# Reading a minibinder interface on a 5-nitroimidazole resistance protein

The starting design is a helical minibinder of 91 residues that sits along a helix near the C-terminal end of its target, a 5-nitroimidazole antibiotic resistance protein from leotiomyceta. All structures and outcomes here are computed predictions, and none comes from a laboratory measurement.

Target sequence, possibly one domain of the protein: MSPTAQESSTSGDRGYAKTSLNSVNRYRGRGQYEFQQVHPIVDEAPILHVAFHSSPDQDDFAYPIILPMLGCTGNFQEEQNNDGRRSIYLHGYVSSRIMRLSRKNPASDDDEPSGIPVCVSATLMDGIVLALTPNHHSCNYRSVVAFGHAHIVEDEPERLWAMELITNNLVPDRWRHTRYPNKTELKSTGILRVDIHSASAKVRAGTTGEAREDLKDEAMRKKVWAGVVPSRMVYGTPLPAPTNMFPGMPEYIEDWVEDWNEKAERSMRIQVLVDFQIGA

Starting binder: MTREELRERLQAELRETAERGRDAGLDFFEIFSRLLDVLDAAQAAYPELADVAFLAAAEQLQQLMADMKARSGGKITEDDLDFQVLFFDRR

Predicted complex (target, then binder):
Amino acid sequence: MSPTAQESSTSGDRGYAKTSLNSVNRYRGRGQYEFQQVHPIVDEAPILHVAFHSSPDQDDFAYPIILPMLGCTGNFQEEQNNDGRRSIYLHGYVSSRIMRLSRKNPASDDDEPSGIPVCVSATLMDGIVLALTPNHHSCNYRSVVAFGHAHIVEDEPERLWAMELITNNLVPDRWRHTRYPNKTELKSTGILRVDIHSASAKVRAGTTGEAREDLKDEAMRKKVWAGVVPSRMVYGTPLPAPTNMFPGMPEYIEDWVEDWNEKAERSMRIQVLVDFQIGA
Amino acid sequence: MTREELRERLQAELRETAERGRDAGLDFFEIFSRLLDVLDAAQAAYPELADVAFLAAAEQLQQLMADMKARSGGKITEDDLDFQVLFFDRR
């Protein structure tokens, strides 16, 4: 697949080149390709969806498989470079189908692709758009599609680093408040790395889009509410497990839940104000 | 308090709050979060004018974003002011 790098996409220094694979063709104004537009959406999404073909040679499994997985972006070789290219690190059990397929195609030392081809999707819903007519209903959203090859991380330092990365992506600072993994756990935990070949974000924000004829129909507009219902994810009060023996509630979890909920609510409110169509 | 009086006072207070935040070196999320606090106080004080306060704040925040872009000479772009990206850009 040859890239057709054009438009406002930056060089490989700041984003993913626009190609036929990652191009946003419907509603092209919603496409974004820069690292700082793509990676935060992947990291914020609580669940990633990983699509792959399990057995291309077997007729019994002609359909692609989609597996929900925990993961986030990272760069083991350049941990301090948050502005550059990243991989997606995924957690799973070593016996799962995607892990077994990834073992058949181990990583290579040269530049040839290894591992299995995958598509990773992340989606965040930011609101519901209620139009005058059913066919103009929509959602506000931030979504990513990323393409690359998934391969098993065999290097123990990289595996440990990825486990910590994914753990702390769920709850900041969580890793250091848990028991360190033992050798059996390190061997049984599957870590996949997807070296992102191409990716794009698709984003919608704002209000309803209406036909001119409907805007002229004031009688109908008085009978049909149109607008946006903004949305955000909210974390509830943490509930201890029945087996929990830790006294009270750890501050780092309680503070994180409170801070996250407040920042998410404020971010939603700021976005509503800066996108509001005054005088329309 | 009239609708125009509230609008003018709120927009002046929002501008002053943004300037103080900028002078203190706060990032854009912190500055605009403080602008929400100003809006909340106005809506609490004058609930019958809550719609006026909302519109005045929307207009002022959009103007402040435009001014920030202009002052930078193009170094601040729309992507730099995407607050959802700014909010979750750090790990």

The binder's second helix lays Phe29, Phe32 and Leu36 against target Ile270, while its Asp37 and Asp40 form salt bridges with target Arg266 and Arg269. The third helix covers target Leu273, Val274 and the loop beyond them. The fourth helix and the tail reach target Gln37, Arg142 and Trp260. Each variant is built on the best design so far, called the parent, and compared with it.

## 1. Leu61Val + Asp79Arg

Binder Leu61, in the third helix, rests on target Leu273. Binder Asp79, in the fourth, hydrogen-bonds to target Gln37 and lies near target Glu34. In predicted binding, this variant is improved, and it becomes the parent.

The pose shifts, and Val61 touches both Leu273 and Val274 of the target, while Arg79 makes no steady contact. Better hydrophobic fit or relief of repulsion between the two acids could explain the gain.

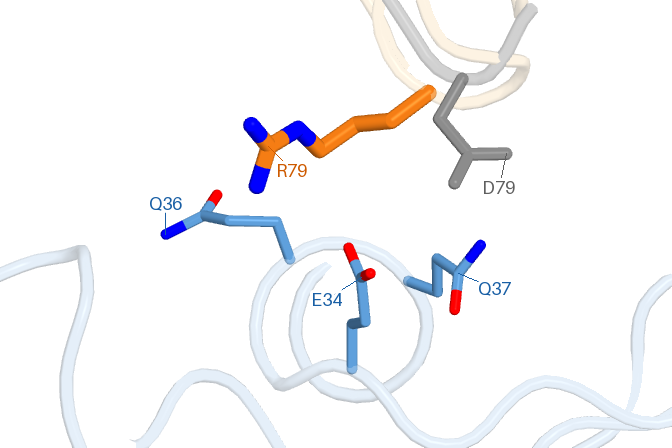
Asp79Arg near target Glu34, Gln36 and Gln37, with the old side chain gray, the new one orange and target residues blue. Throughout, dashed lines are the polar contacts of just the one model drawn; the description keeps to bonds found in a majority of the models.

## 2. Phe32Tyr + Arg91Lys

Binder Phe32 lies against target Ile270, and the binder's last residue, Arg91, grazes target Leu165. Introduce Phe32Tyr + Arg91Lys and what you get is a large decline in predicted binding. The parent stays.

The variant cannot be placed reliably on the target, so there are no new contacts to read. One possibility is that the tyrosine hydroxyl adds bulk and polarity where neither fits.

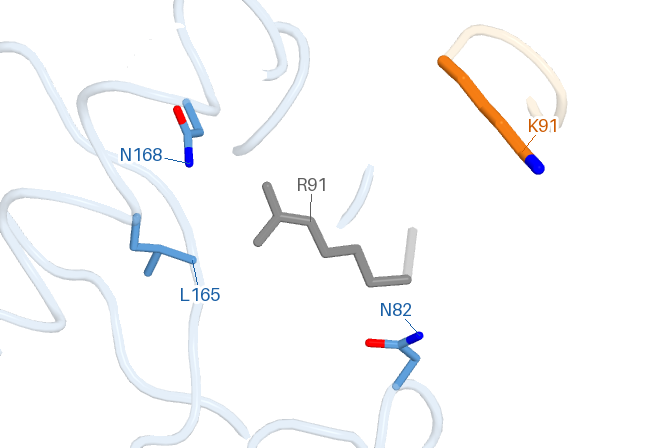
Arg91Lys laid onto the parent's pose, near target Asn82, Leu165 and Asn168.

## 3. Asp82Arg + Leu86Ala

In the binder's fourth helix, Asp82 only brushes target Arg142 and Gln271, and Leu86 has no steady partner. Compared with the parent, this pair is predicted to enhance affinity, and both substitutions are kept.

In a shifted pose, Arg82 forms a salt bridge with target Asp275, hydrogen-bonds to target Gln271 and touches target Ala205. Ala86 makes only glancing contacts. Engaging position 82 plausibly helps, though the smaller residue at 86 may also let the helix settle.

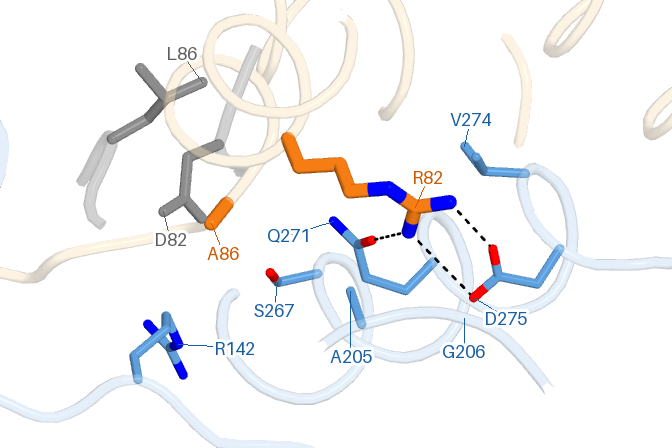
Asp82Arg + Leu86Ala with target Arg142, Ala205, Gln271 and Asp275.

## 4. Arg79Asp + Arg82Met

Binder Arg79 now hydrogen-bonds to the backbone of target Gly29, and Arg82 holds the contacts just described. In modelled binding, the variant is severely impaired, so both arginines stay.

Asp79 finds no steady partner. Met82 touches target Ala205 and Ile270 but cannot form the salt bridge. Losing polar contacts at both sites while restoring an acid at 79 is a likely cause, though the effects cannot be separated.

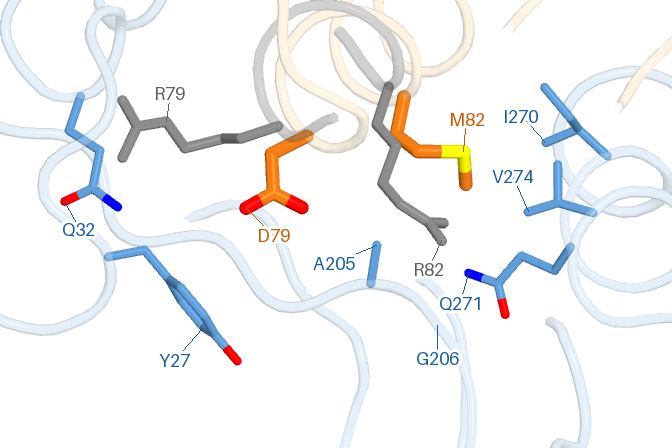
Arg79Asp + Arg82Met with target Gln32, Ala205, Ile270 and Gln271.

## 5. Phe32Gly + Leu55Glu

Binder Phe32 contacts target Ile270, while Leu55, in the binder's third helix, just reaches target Phe276. Introduce this pair and what you get is an improvement in predicted binding. It becomes the parent.

Glu55 lies along target Ile278 and hydrogen-bonds to the backbone of target Gly279. Gly32 scarcely meets the target, but binder Phe28 gains contact with target Val274, and binder Val85 with target Ser267 and Gln271. Glycine usually destabilizes a helix, yet removing the ring may let neighbouring residues close in. Either substitution could carry the gain.

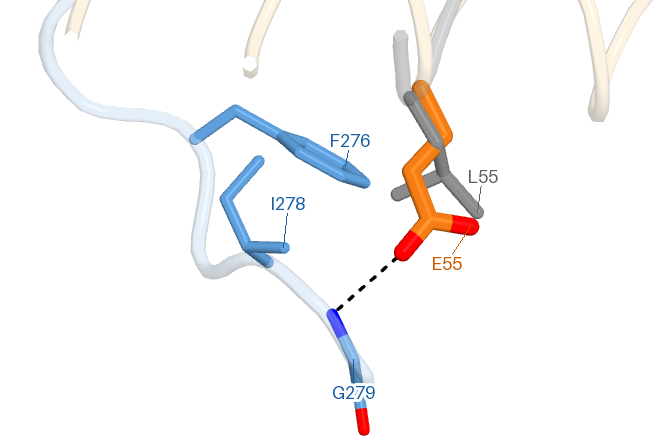
Leu55Glu beside target Phe276, Ile278 and Gly279.

## 6. Glu55Val + Glu59Leu

Both binder glutamates lie against target Ile278, and Glu55 also bonds to target Gly279. Relative to the parent, this pair is predicted to preserve affinity, and it is not adopted.

Val55 touches target Phe276, and Leu59 keeps the contact with target Ile278. The backbone hydrogen bond appears dispensable when hydrophobic contact replaces it.

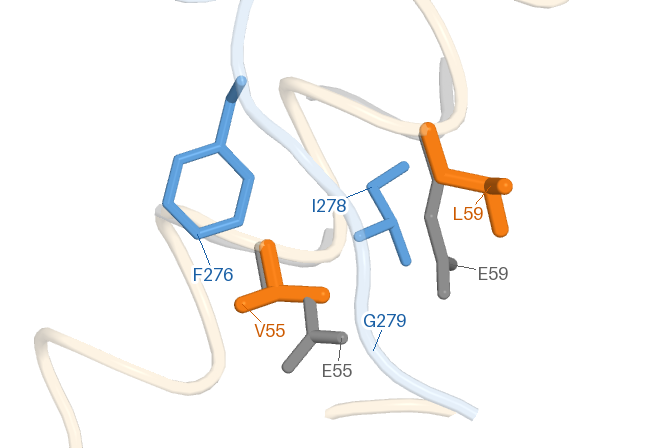
Glu55Val + Glu59Leu beside target Phe276, Ile278 and Gly279.

## 7. Leu36Asp + Arg82Tyr

Binder Leu36 nestles among target Arg266, Arg269 and Ile270, and binder Arg82 pairs with target Asp275. In predicted binding, the variant is impaired and is set aside.

The pose shifts. Asp36 forms salt bridges with both target arginines but leaves Ile270, while Tyr82 trades its predecessor's salt bridge for a hydrogen bond to target Asp126 and contacts around target Val203. The new ion pairs may not repay the lost hydrophobic contact and the cost of stripping water from a carboxylate.

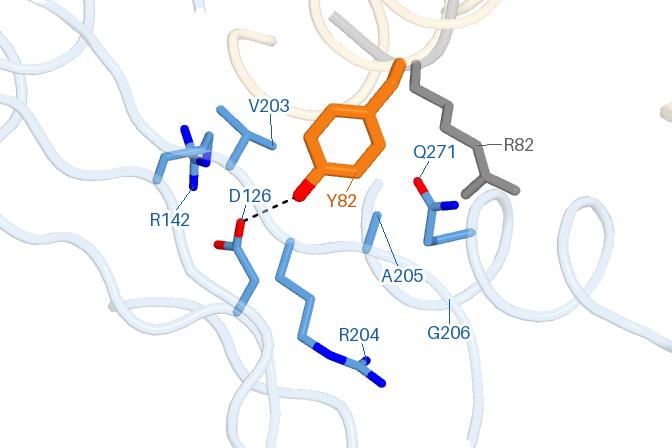
Arg82Tyr with target Asp126, Arg142, Val203, Ala205 and Gln271.

## 8. Glu59Phe + Arg82Phe

Binder Glu59 rests on target Ile278, and binder Arg82 bridges to target Asp275. Introduce two phenylalanines and what you get is essentially no shift in predicted binding. The parent is retained.

Phe59 keeps the same partner, and Phe82 lies against target Arg142, Val203, Ala205 and Gln271, apparently compensating for the salt bridge. Tolerance of this ring suggests that Leu36Asp is the costlier substitution in variant 7.

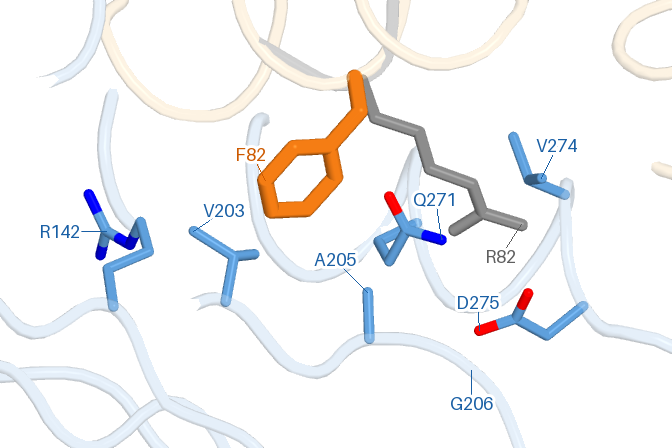
Arg82Phe with target Arg142, Val203, Ala205, Gln271 and Asp275.

## 9. Leu36Asp + Phe88Asp

Binder Leu36 covers target Ile270 and the two nearby arginines. Phe88, in the binder's tail, lies across target Trp260, Lys263, Ala264 and Ser267. Compared with the parent, this pair is predicted to reduce affinity greatly, and it is dropped.

In a shifted pose, Asp36 again forms its salt bridges, but Asp88 has no steady contact. The decline exceeds that of variant 7, which suggests that losing the tail's aromatic contact adds a cost of its own.

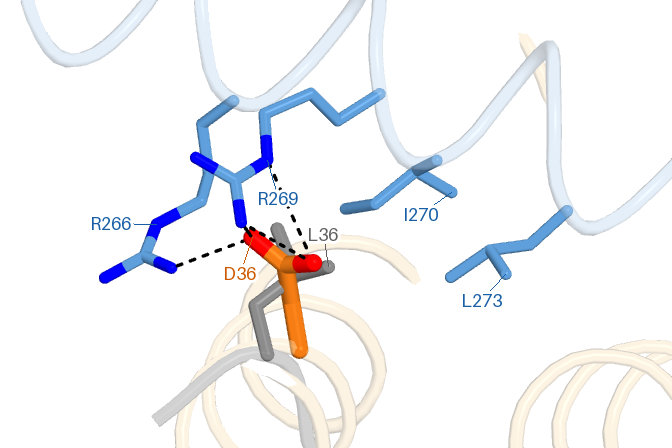
Leu36Asp with target Arg266, Arg269, Ile270 and Leu273.

## 10. Phe29Val + Arg90His

Binder Phe29 spans target Lys263, Arg266, Ser267 and Ile270, while Arg90 in the binder's tail has no regular partner. Modelled binding is impaired, and the parent stands.

Val29 only skims target Ile270, and His90 gains contact with target Glu44. Valine is probably too short to cover the stretch of helix that the ring reaches.

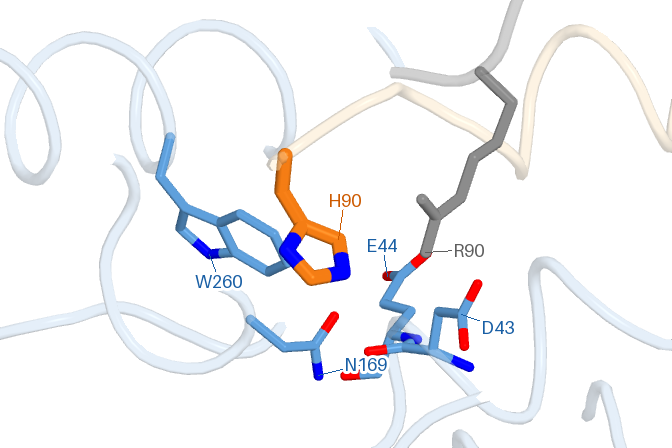
Arg90His near target Asp43, Glu44 and Trp260, with the parent laid onto the variant's pose.

## 11. Asp40Asn + Val61Glu

Binder Asp40 pairs with target Arg269, and binder Val61 sits on target Leu273 and Val274. Introduce these substitutions and what you get is a steep decline in predicted binding. Neither is kept.

No dependable pose emerges, so any explanation rests on chemistry. Asparagine cannot make the salt bridge, and glutamate would press a charge against a hydrophobic patch.

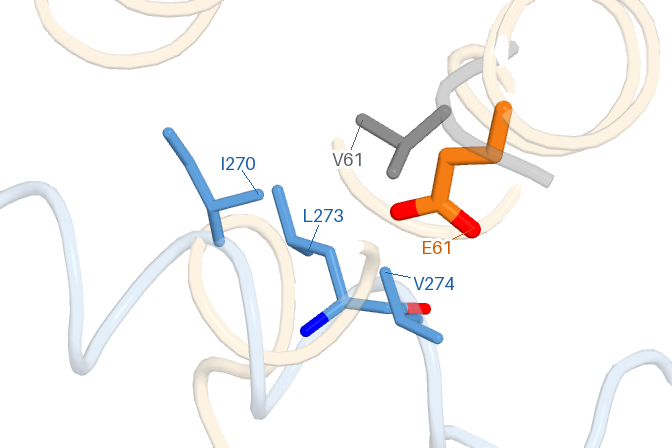
Val61Glu laid onto the parent's pose, near target Ile270, Leu273 and Val274.

## 12. Leu36Tyr + Val61Tyr

Binder Leu36 and Val61 meet neighbouring turns of the target helix, at Ile270 and at Leu273 and Val274 respectively. Against the parent, the two tyrosines are predicted to reduce affinity sharply, and they are discarded.

Tyr36 touches only target Arg269, and Tyr61 meets target Ile270 and Leu273. Binder Asp40 loses its salt bridge, and binder Ala58 leaves target Leu273. The rings seem too bulky for this closely fitted region.

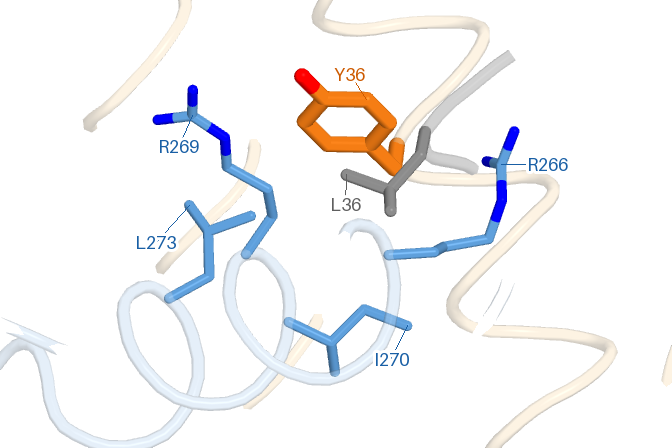
Leu36Tyr with target Arg266, Arg269, Ile270 and Leu273.

## 13. Ala58Gln + Phe83Trp

Ala58, in the binder's third helix, tucks against target Leu273 and Phe276. Phe83, in its fourth, touches target Gln37. In predicted binding, the variant is impaired and goes no further.

Gln58 and Trp83 hydrogen-bond to the target backbone at Phe276 and Gln36 respectively. However, binder Phe54, Glu55 and Gln62 each lose a contact. The larger side chains may gain their bonds by displacing established neighbours.

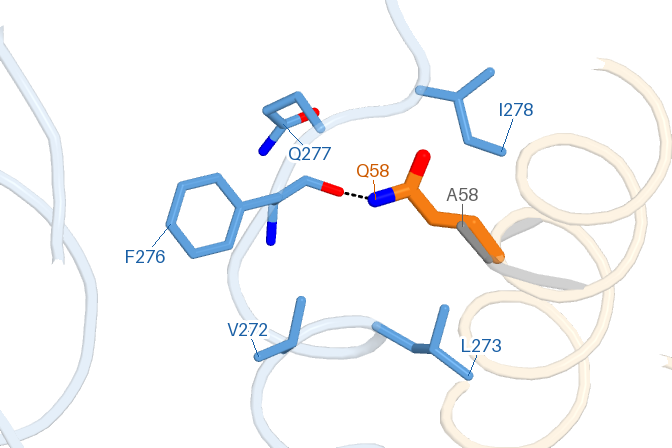
Ala58Gln with target Leu273, Phe276 and Ile278.

## 14. Arg79Asn + Val85Ile

Binder Arg79 bonds to the target backbone at Gly29 and Gly31. Val85, in the same binder helix, touches target Ser267, Ile270 and Gln271. Introduce this pair and predicted binding shows no real shift, so the parent remains.

Asn79 only grazes the target, while Ile85 keeps most of valine's contacts, including a backbone hydrogen bond to target Ser267. Arginine's bonds thus look optional, and avoiding an acid at 79 may matter more.

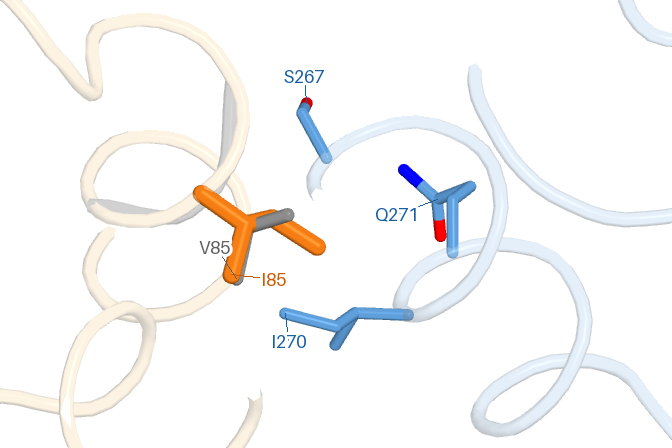
Val85Ile with target Ser267, Ile270 and Gln271.

## 15. Ala58Met + Gln62Ser

Binder Ala58 rests on target Leu273 and Phe276. One turn along, binder Gln62 hydrogen-bonds to the target backbone at Leu273, Val274 and Phe276. Compared with the parent, this pair is predicted to reduce affinity, and it is not kept.

Both new residues contact target Gln277, and Met58 also touches target Phe276. Serine is probably too short to reproduce glutamine's bonds at the end of the target helix, and methionine may crowd the site.

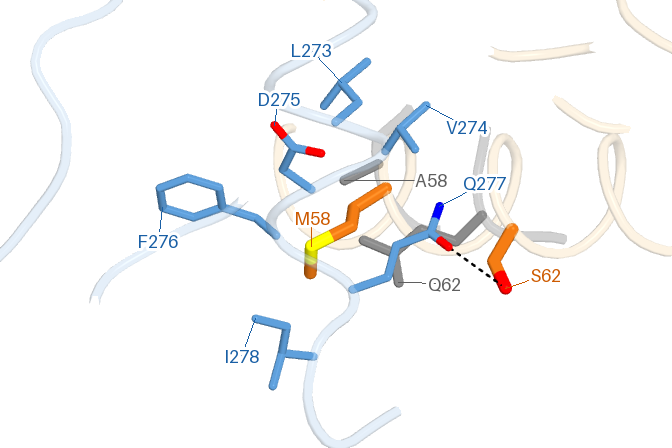
Ala58Met + Gln62Ser with target Leu273, Val274, Phe276 and Gln277.

## 16. Gln62Phe + Met65Lys

Binder Gln62 makes those same backbone bonds, and Met65, a turn further on, touches target Val274. In modelled binding, the variant is heavily impaired, leaving the parent in place.

The pose shifts, with Phe62 against target Gln277 and Lys65 still on target Val274, and binder Arg82 loses its salt bridge. A phenyl ring cannot replace glutamine's hydrogen bonds, and lysine brings charge to a hydrophobic contact, so both may contribute.

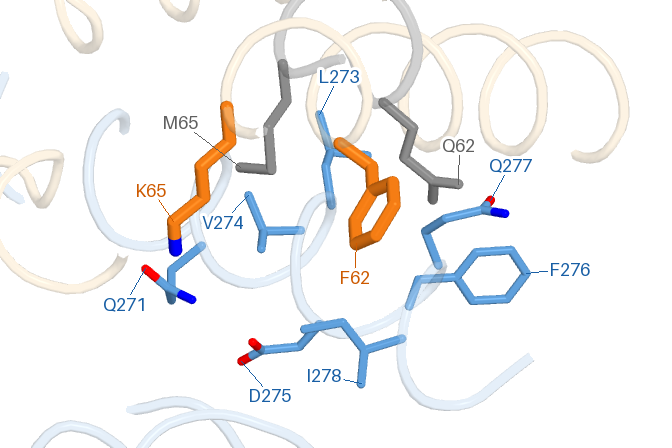
Gln62Phe + Met65Lys with target Leu273, Val274, Phe276 and Gln277.

## 17. Ala86Leu + Asp89Glu

Binder Ala86 touches target Arg142 and bonds to it through its own backbone, while Asp89 in the binder's tail rests on target Trp260. Introduce this pair and what you get is about the same predicted binding. The parent is kept.

Both new residues preserve those contacts, although Glu89 approaches the like charge of target Asp259. A backbone bond needs no particular side chain, which may explain the tolerance. Restoring leucine without evident cost also points to Asp82Arg as the likelier contributor in variant 3.

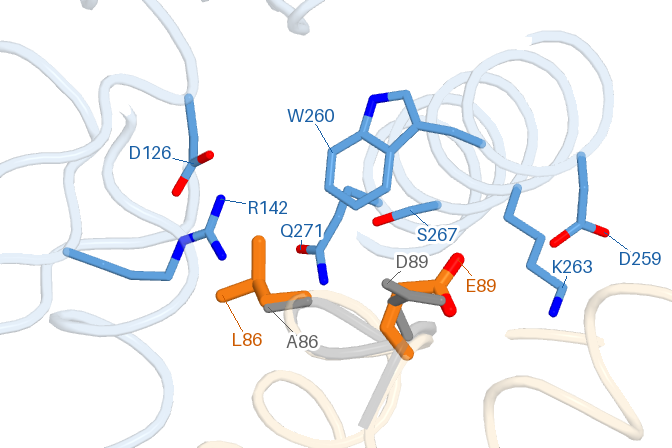
Ala86Leu + Asp89Glu with target Arg142, Asp259 and Trp260.

## What this target wants from a binder

The best design is variant 5, predicted to bind far better than the start and modelled with a confident interface. It carries Phe32Gly + Leu55Glu + Leu61Val + Asp79Arg + Asp82Arg + Leu86Ala.

Final binder: MTREELRERLQAELRETAERGRDAGLDFFEIGSRLLDVLDAAQAAYPELADVAFEAAAEQVQQLMADMKARSGGKITERDLRFQVAFFDRR

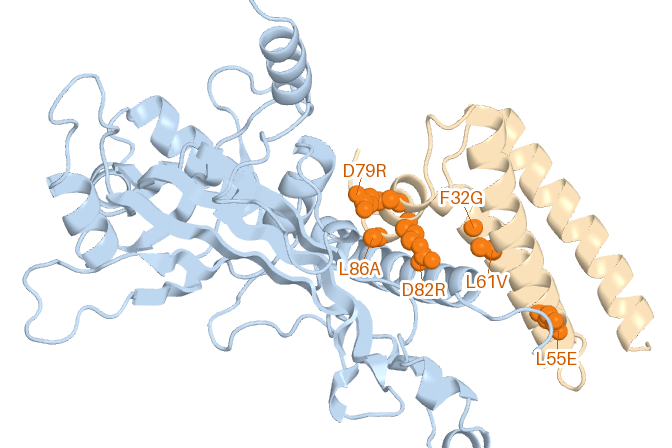
The final complex, with the target pale blue, the binder pale orange and side chains that differ from the start as orange spheres.

Because substitutions come in pairs, preferences at single positions are inferences. The predictions favor close hydrophobic cover of target Ile270, Leu273 and Val274 by binder Phe29, Leu36, Val61 and Met65, with small residues at 32 and 58. Around that core, they favor binder Gln62 bonded to the target backbone, acids at 37 and 40 facing target Arg266 and Arg269, and an aromatic ring at 88 beside target Trp260. Binder position 82 suits a large side chain that reaches the target, either arginine or phenylalanine, while 55, 59, 85, 86 and 89 allow some variation.

The predictions disfavor acids at binder positions 36, 61, 79 and 88, added bulk at 32, 36, 58 and 61, a shorter side chain at 29, and replacement of Gln62. They favor keeping the core's fit over gaining a salt bridge or hydrogen bond that disturbs it.